Q: The site in question features a loop glutamate, set between a lysine and a threonine, on a DUF4926 domain-containing protein from a Marinimicrobia bacterium.

The target sequence is: MAKKTYISMNNVPIGTKMIIKETGKEVELIEIQNYPTSFIVKFDDGTQDSFLTHQVEILNWPDVSQ

The starting antibody Fv is: VH: QVQLQESGPGLVKPSETLSLTCTVSGYSSSSVPAYNWIRQPFGKGLEWMGYIASSGRKSFNPSLKNRVTISRDTSKNQFSLKLSSVTAADTAVYYCARFDFPDRNYYWGQGTTVTVSS VL: DIQMTQSPSSLSASVGDRVTITCRASQDISNRLNWYQQKPGKAPKLLIYYASNLQSGVPSRFSGSGSGTDYTFTISSLQPEDIATYFCQQTKYYTDTFGGGTKLEIK

Computed backbone of the complex, before any changes:
Amino acid sequence: MAKKTYISMNNVPIGTKMIIKETGKEVELIEIQNYPTSFIVKFDDGTQDSFLTHQVEILNWPDVSQ
Amino acid sequence: QVQLQESGPGLVKPSETLSLTCTVSGYSSSSVPAYNWIRQPFGKGLEWMGYIASSGRKSFNPSLKNRVTISRDTSKNQFSLKLSSVTAADTAVYYCARFDFPDRNYYWGQGTTVTVSS
Amino acid sequence: DIQMTQSPSSLSASVGDRVTITCRASQDISNRLNWYQQKPGKAPKLLIYYASNLQSGVPSRFSGSGSGTDYTFTISSLQPEDIATYFCQQTKYYTDTFGGGTKLEIK
């Protein structure tokens, strides 16, 4: 599996850094929930929250070779 | 173009509640603003107090969170700060500031001075 | 909370001098760093965002650089109207934090 593909929102790796569009704050992905696809994220103080995929910007979008 | 104007009493007695309003005028094409309160004691650095997002999400500086309330009245394009149990240490210039995502910038109001004194 | 250490706290320079101010974050802020100019009695004015991008209408003598934890603000040729206090601000983490400020004076 050698081609580059964009990861679907359901397959974003845990630990991926994201920016919350409303506030510009950087968070870390800790869980993906579905129906609808939601990102459970952690702030630097350990606080958690949930965002829909369009409410965040994904940083360092992983390069998937497979 | 978005403009922000703070208003409220300039003098508050110790132990009372400081209450300020920020009036937002003009419109930006930005779709997801968050509104912040930031203060600056005279001759000192800036301290972020908290925000309320257009979604209704709120967050507060942990050092102030038991005393800070931020609320929003969308029908009047206003948002408000309440800071309870004030002391002289709360004397500062208070700014409201709008965050816009595409620019990742704060647009600041002019500031309003609040003095806490007997 | 993330700490922002700004230096120097004050600085005196002549018109035409190159001025350099630094901010160090206690951990990586990935270029989420703004520089502001604040004149007495006025709100902060944004000069630089995302570490190196010049805000519209800001003179080209102002610049920013850096990455990770270390960031630099430069005025290439100091002008009399640049008398102000300058602040950095990190915007990556939960609580926004500001540097302590650098008071810039003209000799």

How should I read the results?

A: All structures and outcomes here are computed predictions, with no experimental check. HC and LC mark the binder's heavy and light chains, each numbered sequentially rather than by an antibody scheme. Every mutant is compared with its parent, the best design so far.

Q: The starting design has no reliable pose to show contacts. Characterise the predicted outcome of HC V32→H and R57→N with LC S30→R and R32→W.

A: Essentially unchanged binding, so the parent stays. The pose remains unsettled.

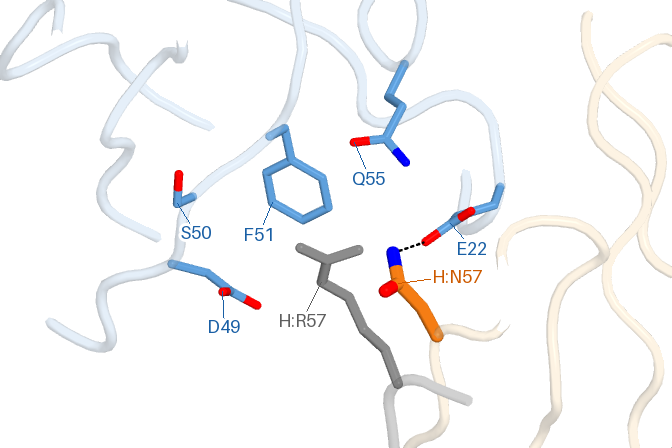
HC R57→N is shown near target E22, D49 and F51, with the old side chain gray, the new one orange and target residues blue. Each close-up shows one of several predicted models, with close polar atoms joined by dashes; the discussion ignores those that don't recur across predictions.

Q: Does the LC D96→K mutant hold the target more tightly?

A: Seemingly not; its predicted grip loosens, and it is dropped. The charge is reversed, but there is no dependable pose to explain the loss.

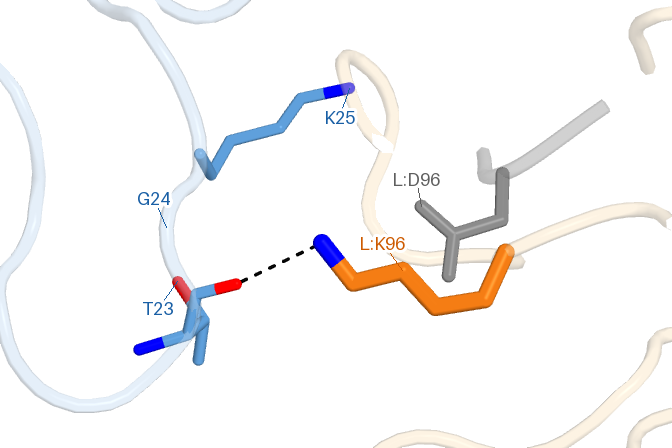
LC D96→K is shown with target T23, G24 and K25.

Q: Is LC Y94→D expected to keep, gain or lose binding?

A: It is predicted to gain, and becomes the parent. A credible pose appears, with LC D94 against target F43 and its backbone hydrogen-bonded to target D44. A small acid may suit the neighbourhood of target K25.

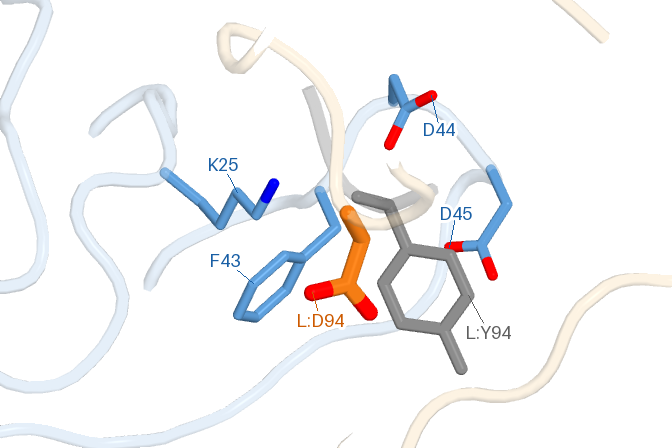
LC Y94→D is shown with target K25, F43 and D44.

Q: HC P33 grazes target E22. Tell me whether HC P33→Y affects binding.

A: It seems to: modelled binding improves, and the replacement is kept. Tyrosine also just grazes E22. Elsewhere, HC V32 meets target K21 and the LC T91 backbone bonds to target K25, while contacts from HC A34, HC R57 and LC D94 to target T23, T47 and D44, respectively, lapse. Removing proline may let the loop resettle.

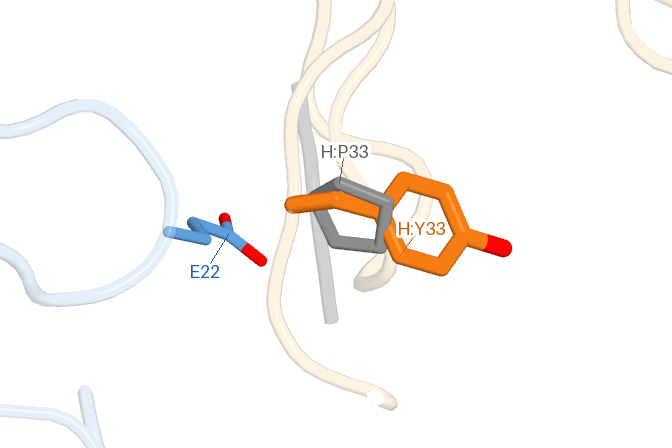
HC P33→Y is shown beside target E22.

Q: HC S54 hydrogen-bonds to target E22. What is the outcome of HC S54→L?

A: Predicted binding is about the same, so serine stays. Leucine bonds to E22 through its backbone, which may make the hydroxyl dispensable.

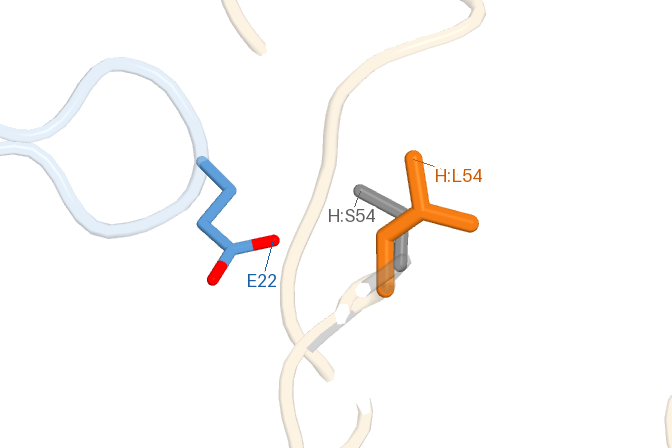
HC S54→L is shown beside target E22.

Q: HC F101 rests against target K21 and E57. Does HC F101→K tighten the hold?

A: Apparently not; the computed hold weakens, and phenylalanine stays. The pose becomes uncertain. Lysine probably sacrifices the ring's packing and may repel target K21.

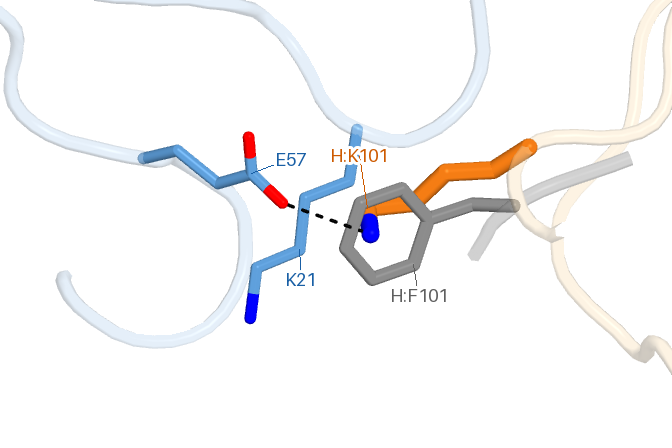
HC F101→K is shown with target K21 and E57.

Q: At that same contact, should HC F101→Y keep, gain or lose binding?

A: It is expected to keep it, and is not adopted. The ring still packs and adds a hydrogen bond to target E57, perhaps worth little more than the bonds to water it replaces.

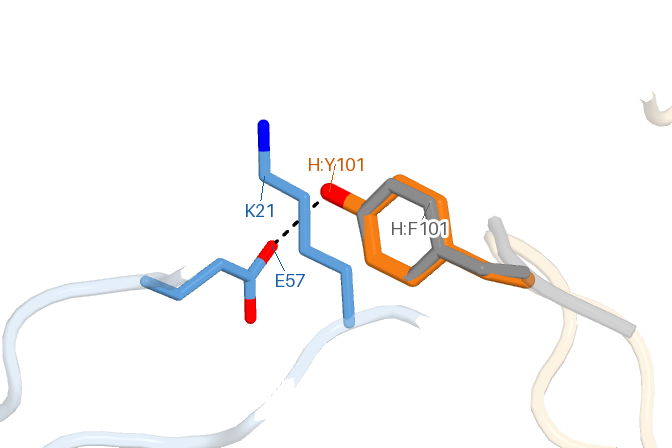
HC F101→Y is shown with target K21 and E57.

Q: HC S54 and S55 hydrogen-bond to target E22, HC F101 lies on target K21 and E57, and LC K92 holds target E26 by backbone pairing, packing and a salt bridge. Do HC S54→A, S55→N and F101→E with LC K92→Y affect binding?

A: They seem to: predicted binding falls sharply, and the mutant is discarded. No trustworthy pose remains. Losing hydroxyls, a ring and a charge pair together may be responsible, but no single replacement can be blamed.

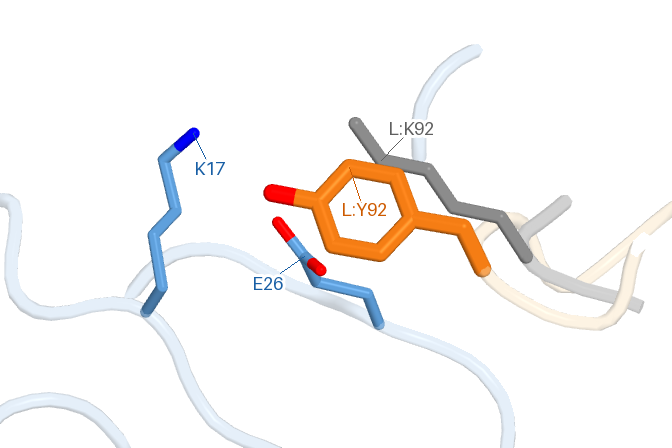
LC K92→Y, laid onto the earlier design's pose, is shown with target K17 and E26.

Q: HC Y106 brushes target T23 and K25. Characterise HC Y106→T.

A: Greatly impaired binding is predicted, so tyrosine stays. The pose is no longer reliable. Such light contacts don't explain this; the ring may support the CDR-H3 loop.

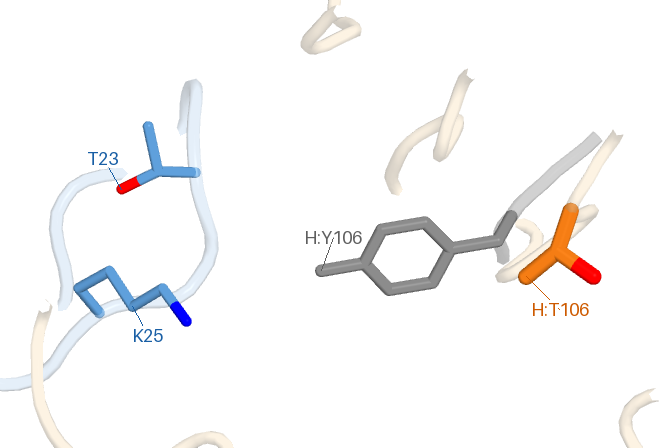
HC Y106→T is shown with target T23 and K25.

Q: HC V32 sits against target K21 and E22. Does HC V32→A hold on more tightly?

A: Seemingly yes, by prediction, and it is carried forward. Alanine keeps both contacts, though HC F101 leaves target E57. A smaller side chain may fit more easily here.

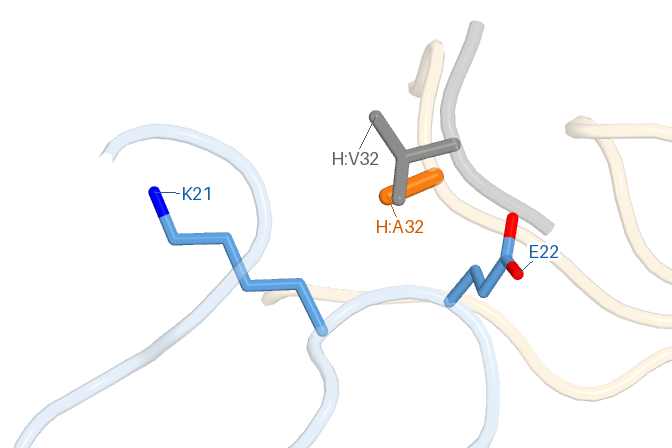
HC V32→A is shown with target K21 and E22.

Q: LC D96 now forms a salt bridge with target K25. Is LC D96→I likely to keep, gain or lose binding?

A: It is expected to lose binding, so aspartate stays. Isoleucine touches K25 without pairing with its charge, although HC S54 gains a backbone bond to target E22. Together with the earlier lysine mutant, this suggests the negative charge matters.

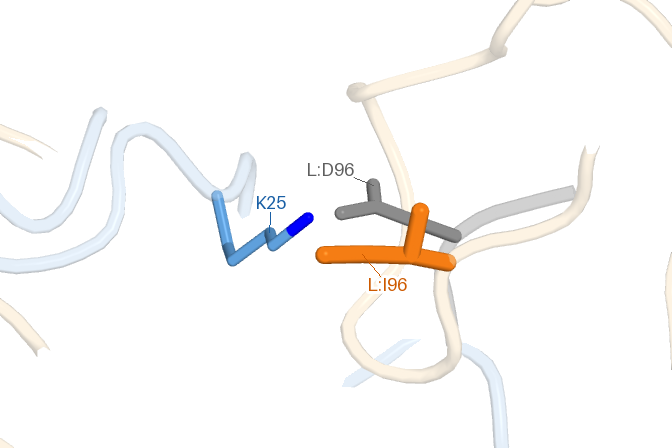
LC D96→I is shown beside target K25.

Q: HC F101 touches target K21, LC R32 salt-bridges target E26, and LC Y50 has no lasting contact. LC Y93 touches target D44 and bonds through its backbone to target K25. Tell me whether HC F101→Y with LC R32→L, Y50→R and Y93→S affects binding.

A: Modelled binding improves, and all four are kept. HC Y101 packs against target K21 and E57, hydrogen-bonding to the latter. LC R50 salt-bridges target E57 and touches L59, LC L32 meets target I19 and E26, and LC S93 preserves the old contacts. LC S30 gains a bond to target E26, while LC T91 loses its bond. Fuller engagement of E57 may help, but the credit cannot be divided, and HC F101→Y alone is neutral in an earlier parent.

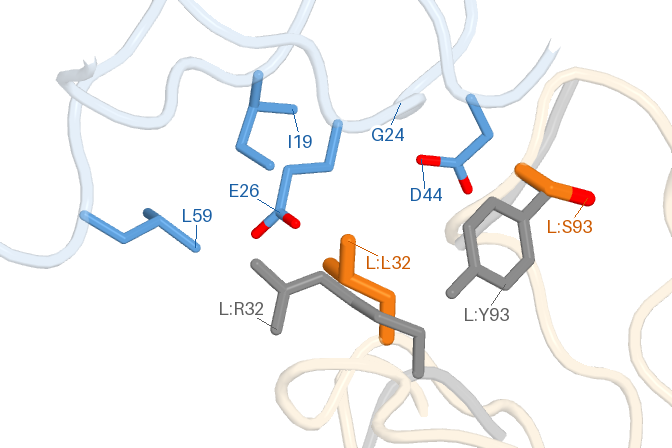
LC R32→L and Y93→S are shown with target I19, E26 and D44.

Q: HC P102 has no persistent target contact. Characterise HC P102→E.

A: Little change in predicted binding, so the parent stands. Glutamate finds no partner either. The HC S54 backbone bond and the LC R50 contact with target L59 disappear, apparently at little cost.

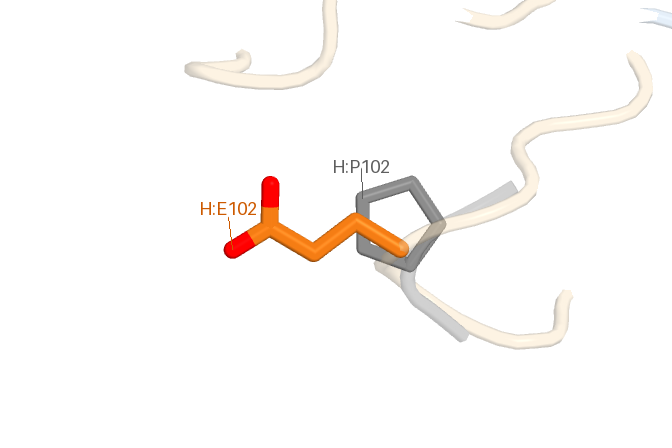
HC P102→E is shown with no target residue close enough to draw.

Q: LC T95 also lacks a steady contact. Does combining LC T95→P with HC P102→E tighten the grip?

A: Seemingly yes; computed binding improves, and both are kept. Neither engages the target, but HC R57 leaves target F43 to salt-bridge E22, bond to the S50 backbone and lie against F51. LC L32 and R50 lose their packing with target E26 and L59, respectively. Since the glutamate alone is neutral, the proline probably makes the difference, alone or in combination, perhaps by stiffening CDR-L3.

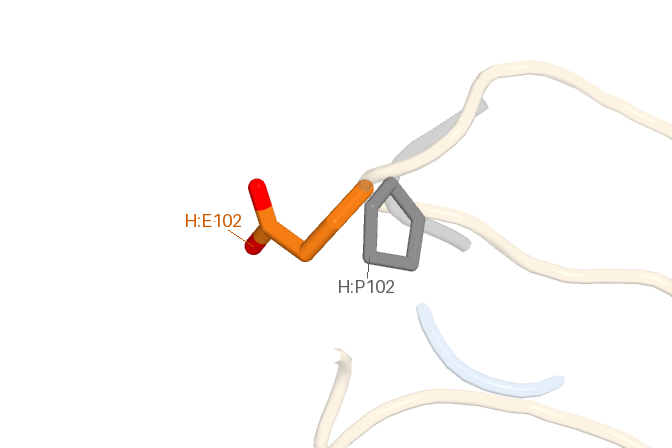
HC P102→E is shown in the double mutant, with no target residue near enough to draw.

Q: HC A34 makes a backbone-to-backbone hydrogen bond with target E22. Should HC A34→Y keep, gain or lose binding?

A: It is predicted to lose a great deal, so alanine stays. Tyrosine presses on target E22 and T23, but the backbone pairing goes. So do the HC S54 backbone bond and HC F99 packing at E22, and the HC R57 bond to target S50. The bulky ring likely pushes the target loop away.

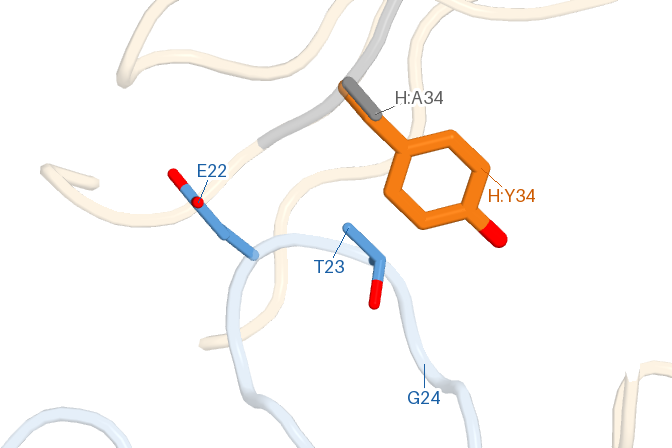
HC A34→Y is shown with target E22, T23 and G24.

Q: HC Y51 leans on target T23. Does HC Y51→N affect binding?

A: It doesn't appear to in the prediction, and the parent stays. Asparagine scarcely reaches T23 and HC S54 loses its backbone bond, suggesting neither contact is essential.

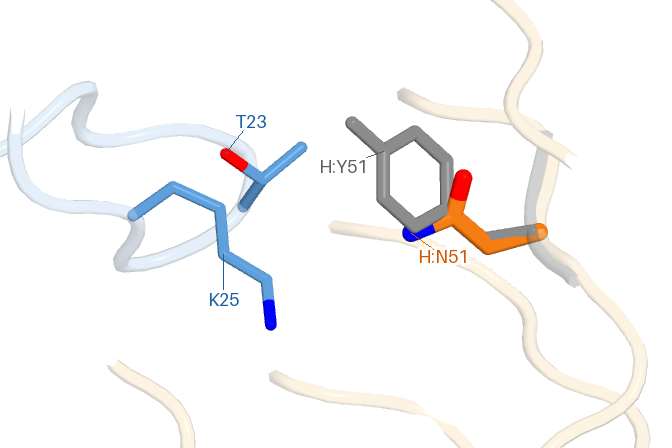
HC Y51→N is shown with target T23 and K25.

Q: HC Y51 touches target T23, HC A53 touches target E22, HC Y101 engages target K21 and E57, and LC Q27 skims target D44. Characterise HC Y51→L, A53→H and Y101→Q with LC Q27→K.

A: Severely impaired binding is predicted, and none is kept. The pose becomes unreliable. Crowding at target E22 and loss of the HC 101 ring are plausible causes, though neither is isolated.

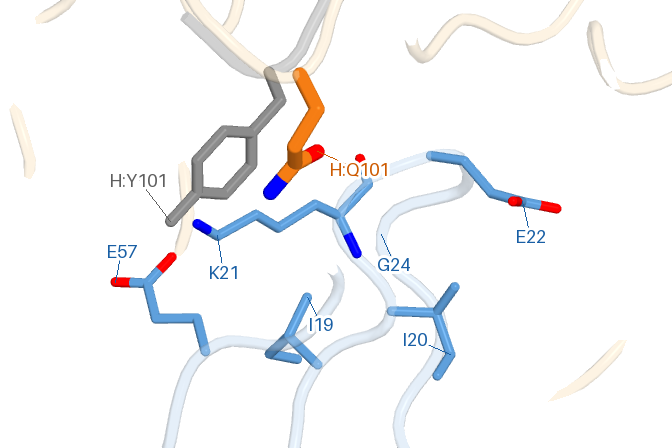
HC Y101→Q is shown with target I19, K21, E22 and E57.

Q: Which design is best overall?

A: The one carrying HC V32→A, P33→Y, F101→Y and P102→E with LC R32→L, Y50→R, Y93→S, Y94→D and T95→P. It is predicted to bind far better than the start, with a confidently modelled interface.

Its sequence is: VH: QVQLQESGPGLVKPSETLSLTCTVSGYSSSSAYAYNWIRQPFGKGLEWMGYIASSGRKSFNPSLKNRVTISRDTSKNQFSLKLSSVTAADTAVYYCARFDYEDRNYYWGQGTTVTVSS VL: DIQMTQSPSSLSASVGDRVTITCRASQDISNLLNWYQQKPGKAPKLLIYRASNLQSGVPSRFSGSGSGTDYTFTISSLQPEDIATYFCQQTKSDPDTFGGGTKLEIK

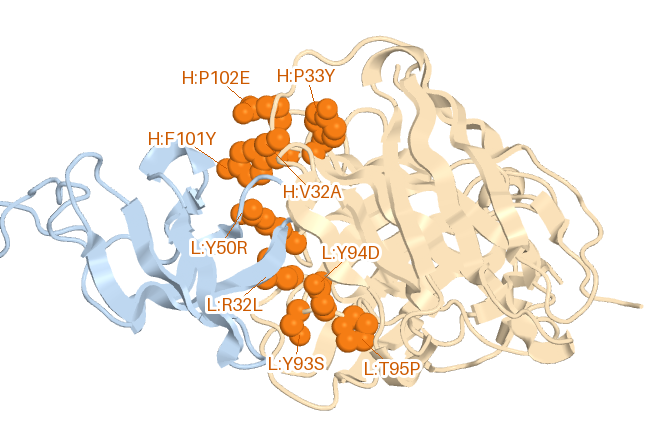
The whole complex shows the target in pale blue, the binder in pale orange and side chains that differ from the start as orange spheres.

Q: What does this target want from a binder?

A: The predictions favor a close-fitting pocket around target E22: small residues at HC 32, 34 and perhaps 53, hydrogen bonds from HC S54 and S55, and a positive charge from HC R57, which also pairs with target D49. They favor an aromatic ring at HC 101 against target K21 and E57.

Complementary charges complete the modelled interface. LC D94 and D96 pair with target K25, LC K92 with target E26 and D44, and LC R50 and HC R104 with target E57, though not all are tested singly. HC Y33, HC Y106 and LC P95 seem to help despite little or no direct contact.

The predictions argue against bulk at HC 34, removing the rings at HC 101 or 106, and giving up the acid at LC 96.